Designing a nanobody against FAD assembly factor SdhE

The target is the bacterial FAD assembly factor SdhE.

Target sequence: MEHDLIVNHLTKLHWACRRGMLELDVLLGNFLKEAYPGLPVEEKKIFVELLECADTDLFAWLLGQEKPAEGKFAKITEAIRCHAQSRVQL

Starting nanobody, numbered sequentially along the chain: QVQLQESGGGLVQAGGSLRVSCAASGRLSRFLAVAWFRQAPGKEREFLAAMLLSVFEVYGDSVRGRFTISRDYAKNSVDLQLDGLRPEDTAVYYCAASRSAVDYDKPEEYDYWGQGTQVTVSS

Computed backbone of the complex, before any changes:
Amino acid sequence: MEHDLIVNHLTKLHWACRRGMLELDVLLGNFLKEAYPGLPVEEKKIFVELLECADTDLFAWLLGQEKPAEGKFAKITEAIRCHAQSRVQL
Amino acid sequence: QVQLQESGGGLVQAGGSLRVSCAASGRLSRFLAVAWFRQAPGKEREFLAAMLLSVFEVYGDSVRGRFTISRDYAKNSVDLQLDGLRPEDTAVYYCAASRSAVDYDKPEEYDYWGQGTQVTVSS
């Protein structure tokens, strides 16, 4: 079934998380490893779409102080930030 | 050490509503999943709902559309609004927290549990 391949394209996802910026690479990579597997399928698809956005947008939303425009990226970017904060206390 | 405490249980007529709250002694943001389960006499614990990564709401099939999970940042709590209550909803309602968001509907994935709050729905 092709739908399992979309949500289980881990090799492609690992490469897409490598942006060439240390902080983004660590943040996205840790999320992919530690949180992504538990997401509902709909939210997994949104994460994949998020990875298609420009590095400047990802930096602003995940490491800076901007929020994405209203829409599909609001929850996933907040989830990535939440996950990063939970790791600080590990 | 994190301690979880449920509140808001009680007796209510069928068709009524209650709001149960799960407050933590520490920061709930340290957990990737905070969930509500329930256990009626003679039954196994049943998954009701979870808040994942503070933003994603997931629901068990039996309560979809009737129960609503939400995060209250000011009170440092995860609440469950129980609407359209039926006598079959009578149970002890438990809050639980996990440092993993994977397998969030399985009780064995949760290391921190509250002591529960009784909800009784009369006919």

Every structure and outcome described here is a computed prediction, and none comes from an experiment.

The first trial is F56N+R99Y. The binder's Phe56, in CDR2, rests against the target's Leu39, Glu43, Lys75, Ile76 and Ala79, while Arg99, in CDR3, only grazes target Leu90. Predicted binding deteriorates sharply versus the starting design, and the variant cannot be placed reliably on the target. A small, polar asparagine is probably a poor match for the largely nonpolar patch under the phenylalanine ring, but the effects of the two edits cannot be separated.

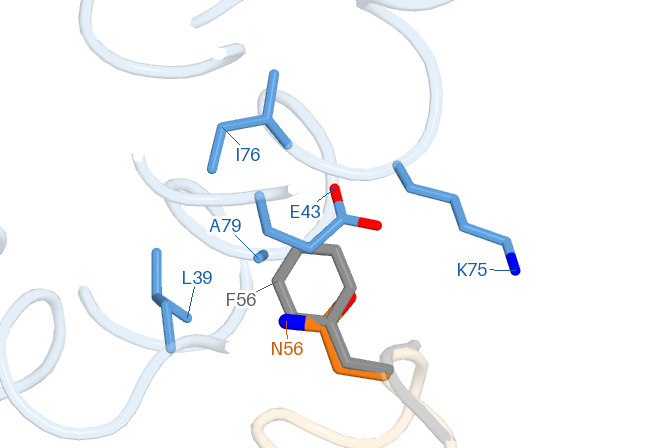
F56N, with the variant laid onto the earlier pose, showing the old side chain in gray, the new one in orange and target Leu39, Glu43, Lys75, Ile76 and Ala79 in blue. Dashes in these pictures mark polar contacts in a single prediction; the text counts only contacts that most of the models share.

Trial 2 is S100T, at a CDR3 serine that has no lasting contact with the target. It seems from the prediction that this variant binds about as strongly as the starting design. Threonine makes no lasting contact either, so its extra methyl group presumably has nothing to engage. The edit is not kept.

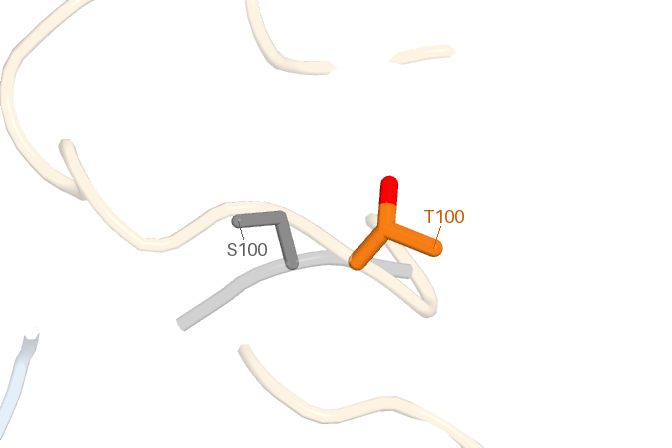
S100T, with no target residue near enough to be drawn.

Trial 3 is L52I, at a CDR2 leucine that brushes target Gly38. With L52I, predicted binding comes out weaker than for the starting design, and the binding geometry becomes uncertain. So light a contact does not explain the loss. Isoleucine branches closer to the backbone than leucine, which may disturb the shape of the loop.

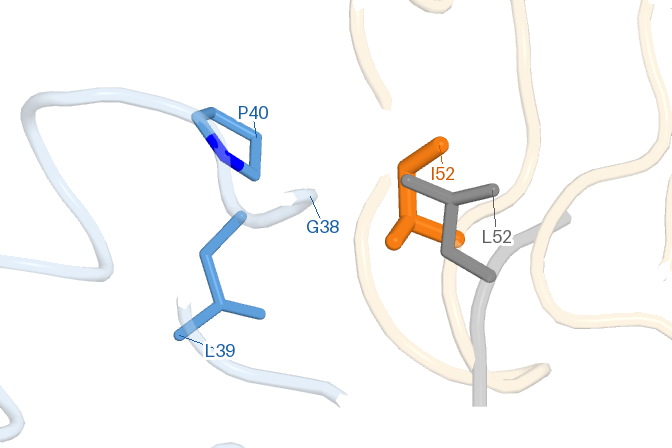
L52I beside target Gly38, Leu39 and Pro40.

Trial 4 is L53I+F56N. The binder's Leu53 nestles among target Phe31, Ala35, Ala79 and His83, and its Phe56 covers the neighboring patch around target Leu39 and Ile76. Modelled binding deteriorates greatly versus the starting design, and no dependable arrangement of the complex emerges. Both variants carrying Asn56 fare badly, which casts suspicion on it, although neither tests it alone.

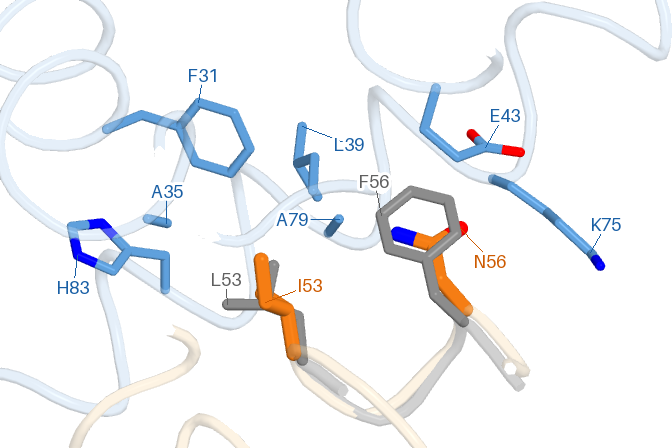
L53I+F56N among target Phe31, Ala35, Leu39, Glu43, Lys75, Ala79 and His83.

Trial 5 is F56I, replacing the ring that lies against target Leu39, Glu43, Lys75, Ile76 and Ala79. The F56I variant is predicted to bind more strongly than the starting design. Its Ile56 meets target Pro40 and stays against Glu43 and Lys75. A compact, branched hydrocarbon may fit better between the proline ring and the nonpolar stems of those charged side chains. This variant becomes the best design so far.

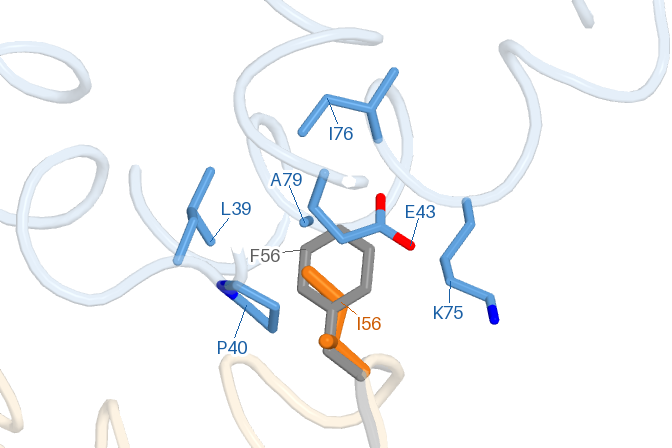
F56I with target Leu39, Pro40, Glu43, Lys75, Ile76 and Ala79.

Trial 6 adds S54D+V102W. Ser54, in CDR2, lightly touches target Cys82, and Val102, in CDR3, leans on target Pro37. With this pair, computed binding comes out far weaker than for the best design so far, and the nanobody's position is no longer well defined. A charge at the edge of the interface or a bulky ring in CDR3 could each be responsible. Neither edit is kept.

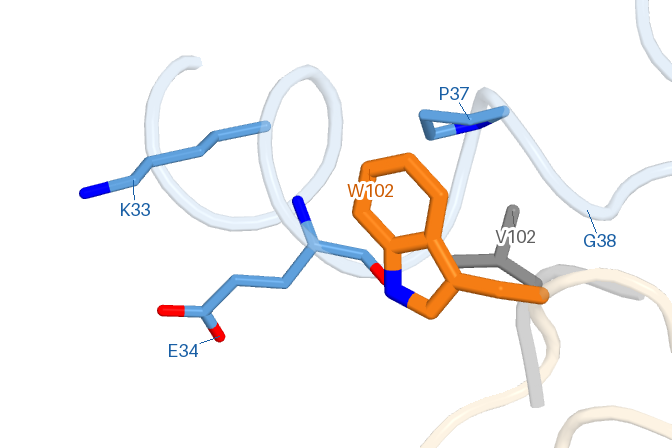
V102W, with the variant laid onto the earlier pose, near target Lys33, Glu34, Pro37 and Gly38.

Trial 7 is S100T+V102G. In the best design so far, binder Ser100 grazes target Glu34 and binder Val102 sits against target Pro37. Predicted binding improves over that design, and both edits are carried forward. The new Thr100 has no persistent contact, and Gly102 only skims target Gly38. The gains appear nearby, where binder Ala101 settles against target Ala35 and Pro37, and binder Tyr104 against target Pro40. Removing the valine side chain may let the loop lie closer. Since S100T alone makes little difference in trial 2, glycine is the likelier cause.

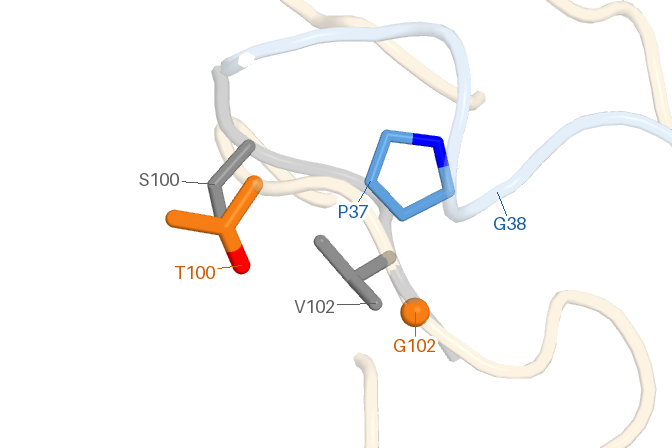
S100T+V102G with target Pro37 and Gly38.

Trial 8 is G102D, at the binder glycine that skims target Gly38. It seems that the G102D variant binds far less strongly in the model than the best design so far. Asp102 forms a hydrogen bond to the backbone of target Gly38, and binder Leu32 gains contact with target His83, but the contacts just acquired by binder Ala101 and Tyr104 disappear. The new bond apparently cannot repay the lost fit of the loop, or the cost of drawing a charged group out of water.

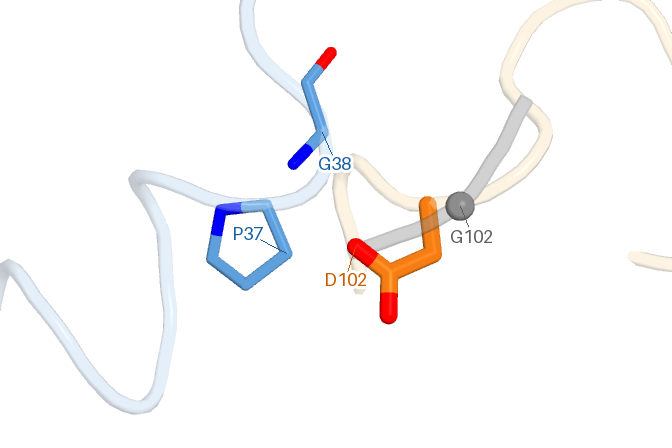
G102D next to target Pro37 and Gly38.

Trial 9 is Y104W, at the CDR3 tyrosine resting on target Pro40. With Y104W, predicted binding comes out weaker than for the best design so far. Tryptophan makes a hydrogen bond to the backbone of target Gly38 in place of the proline contact. Aromatic faces pair well with proline rings, and that pairing is probably worth more here than the bond.

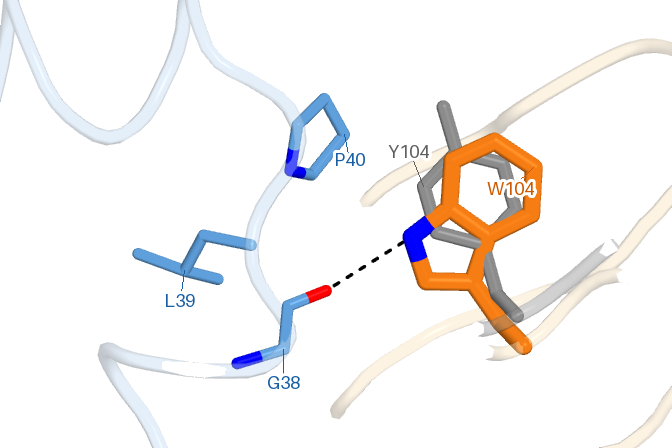
Y104W alongside target Gly38, Leu39 and Pro40.

Trial 10 is R30H, at a CDR1 arginine in glancing contact with target Ser86 and Leu90. Computed binding holds steady versus the best design so far. Histidine touches target Ser86 and Gln89 just as lightly, suggesting that this peripheral position contributes little with either side chain. Arginine stays.

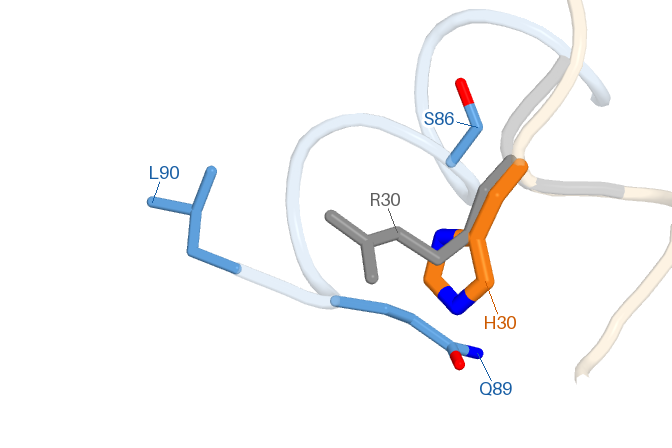
R30H near target Ser86, Gln89 and Leu90.

Trial 11 is L32S, at a CDR1 leucine that lies loosely by target Glu34, Ala35 and His83. The L32S variant is expected to bind much less strongly than the best design so far. Serine merely brushes target Ser86, while binder Ala101 loses target Pro37 and binder Tyr104 loses target Pro40. Despite its light contacts, the leucine may help hold CDR3 against the target.

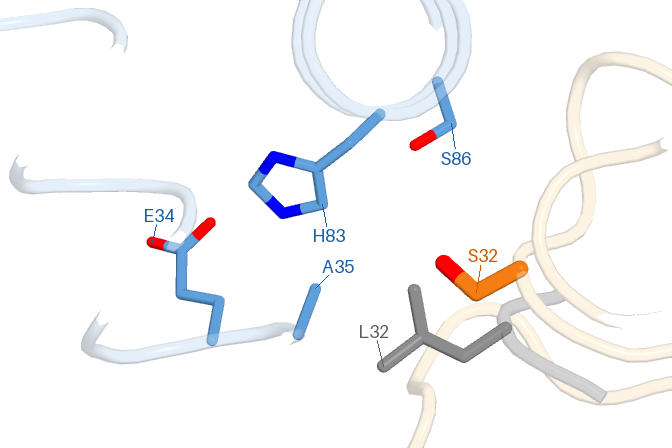
L32S with target Glu34, Ala35, His83 and Ser86.

Trial 12 is V55N, at a CDR2 valine pressed against target Glu78 and Ala79. With V55N, modelled binding comes out far weaker than for the best design so far, and the complex has no trustworthy geometry. Asparagine is close to valine in size, so polarity is the likely problem: an amide gains little from an alanine methyl group or the carbon stem of a glutamate.

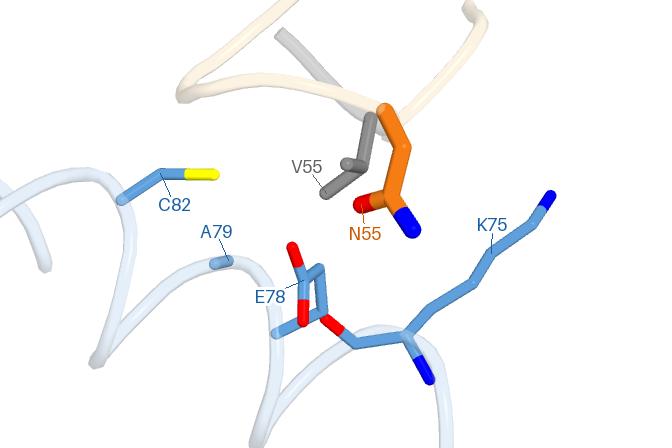
V55N, with the variant laid onto the earlier pose, beside target Lys75, Glu78, Ala79 and Cys82.

Trial 13 is L32N, again replacing the binder leucine that grazes target Glu34, Ala35 and His83. Predicted binding holds steady versus the best design so far, and leucine is retained. Asparagine keeps a light touch on target Glu34 and Ala35. Polarity alone is therefore unlikely to explain the serine result. Size may matter more, since asparagine has roughly the reach of leucine and serine is shorter.

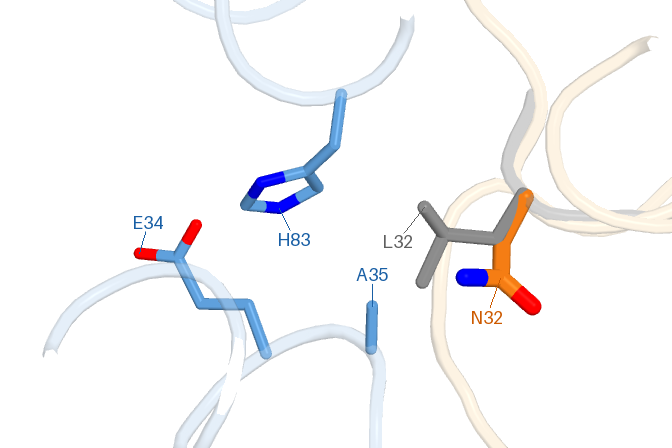
L32N beside target Glu34, Ala35 and His83.

Trial 14 is L32Y, at the same loosely engaged leucine. It seems from the prediction that the L32Y variant binds more strongly than the best design so far. Tyrosine lies against target Ala35 and Gly38 and forms a hydrogen bond to the backbone of Ala35, although binder Ala101 loses contact with target Pro37. Alanine and glycine leave the backbone accessible, which probably suits a flat ring tipped with a hydroxyl group. L32Y is carried forward.

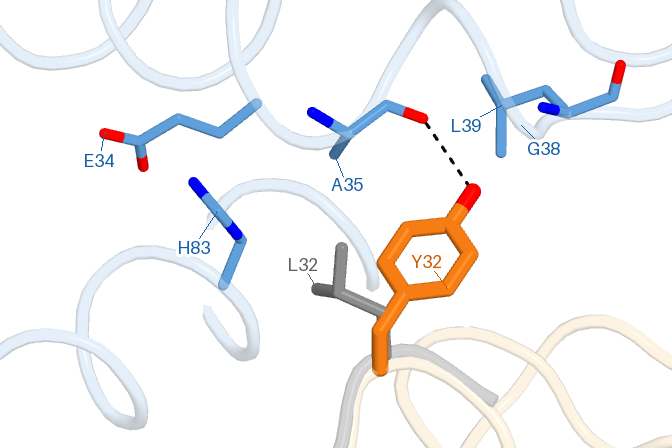
L32Y with target Glu34, Ala35, Gly38, Leu39 and His83.

Trial 15 is Y32H, replacing the tyrosine that bonds to target Ala35 and covers Gly38. With Y32H, computed binding comes out weaker than for the best design so far. Histidine still rests on target Ala35 but lacks both the hydrogen bond and the Gly38 contact. Its smaller ring probably cannot reach far enough to do the same work.

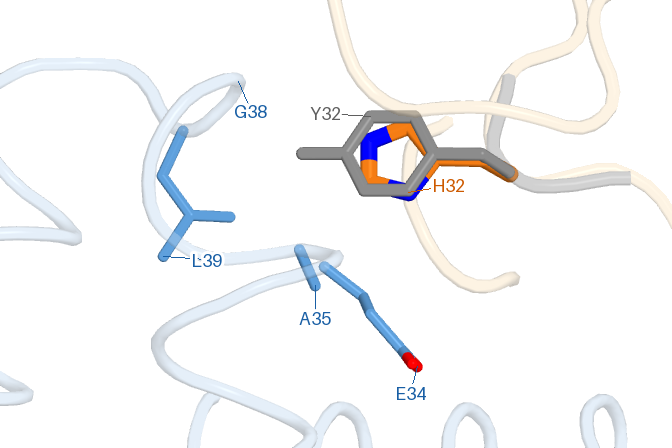
Y32H near target Glu34, Ala35, Gly38 and Leu39.

Trial 16 is G102P, at the CDR3 glycine that skims target Gly38. Predicted binding deteriorates versus the best design so far. Proline makes the same faint contact, so the contacts do not account for the change. Its ring restricts the backbone and may prevent a loop shape that glycine allows.

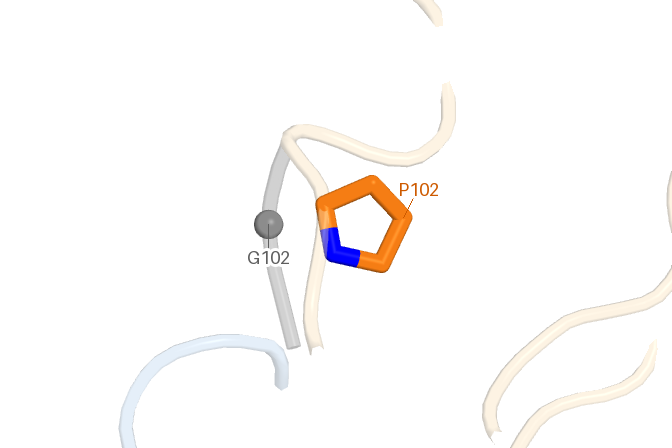
G102P, with no target residue close enough to be shown.

Trial 17 is L52P+I56F. Binder Leu52 lightly touches target Gly38 and Pro40, and binder Ile56 now sits against target Pro40, Glu43 and Ala79. This variant is predicted to bind far less strongly than the best design so far, and it finds no reliable position on the target. Proline may distort CDR2, and phenylalanine reverses the favorable edit of trial 5, but their shares of the loss are unknown.

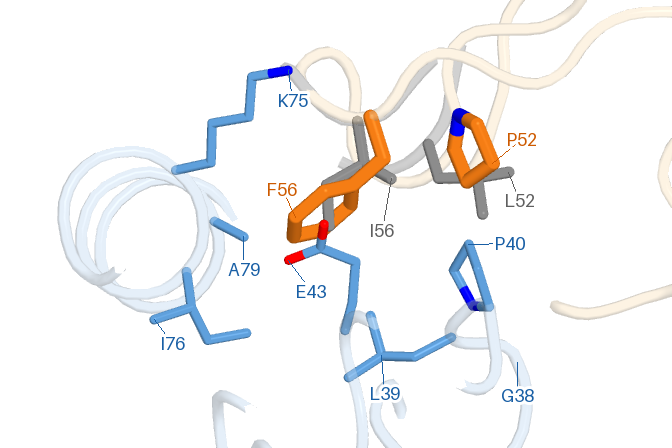
L52P+I56F among target Gly38, Leu39, Pro40, Glu43, Lys75, Ile76 and Ala79.

The best design overall is that of trial 14, which carries L32Y+F56I+S100T+V102G. Its predicted binding is far stronger than that of the starting design, and its interface is modelled with confidence.

Final sequence: QVQLQESGGGLVQAGGSLRVSCAASGRLSRFYAVAWFRQAPGKEREFLAAMLLSVIEVYGDSVRGRFTISRDYAKNSVDLQLDGLRPEDTAVYYCAASRTAGDYDKPEEYDYWGQGTQVTVSS

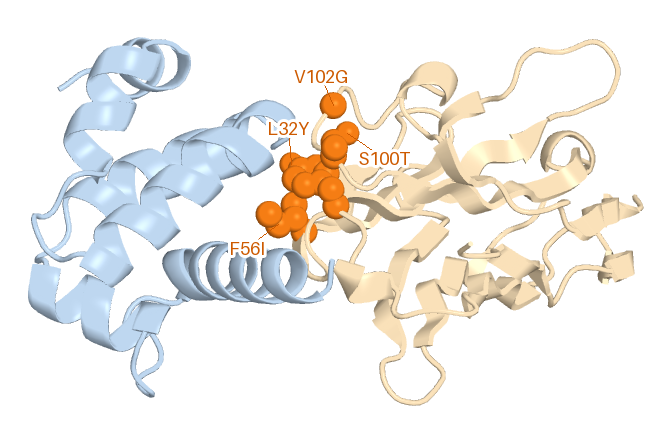
The whole final complex, with the target in pale blue, the binder in pale orange and the side chains that differ from the start as orange spheres.

Against this target, the predictions favor a nonpolar CDR2 supported by two tyrosines. Binder Leu53 sits among target Phe31, Ala35, Ala79 and His83, binder Val55 against target Glu78 and Ala79, and binder Ile56 against target Pro40, Glu43 and Ala79, where isoleucine does better than phenylalanine. The binder's Val58 and Tyr104 also meet target Pro40, with tyrosine preferred to tryptophan at 104. Binder position 32 does best with a ring that can cover target Ala35 and Gly38 while forming a hydrogen bond to the backbone. Position 102 favors glycine, probably because it lets CDR3 settle, whereas positions 30 and 100 appear indifferent to the edits tried.

On the binder, the predictions argue against asparagine at 55 and probably at 56, a side chain as short as serine at 32, isoleucine in place of Leu52, and aspartate or proline at 102. They favor a new hydrogen bond when it comes with close nonpolar contact, as with Tyr32, and disfavor the variants that gain one while losing the contact between binder position 104 and target Pro40.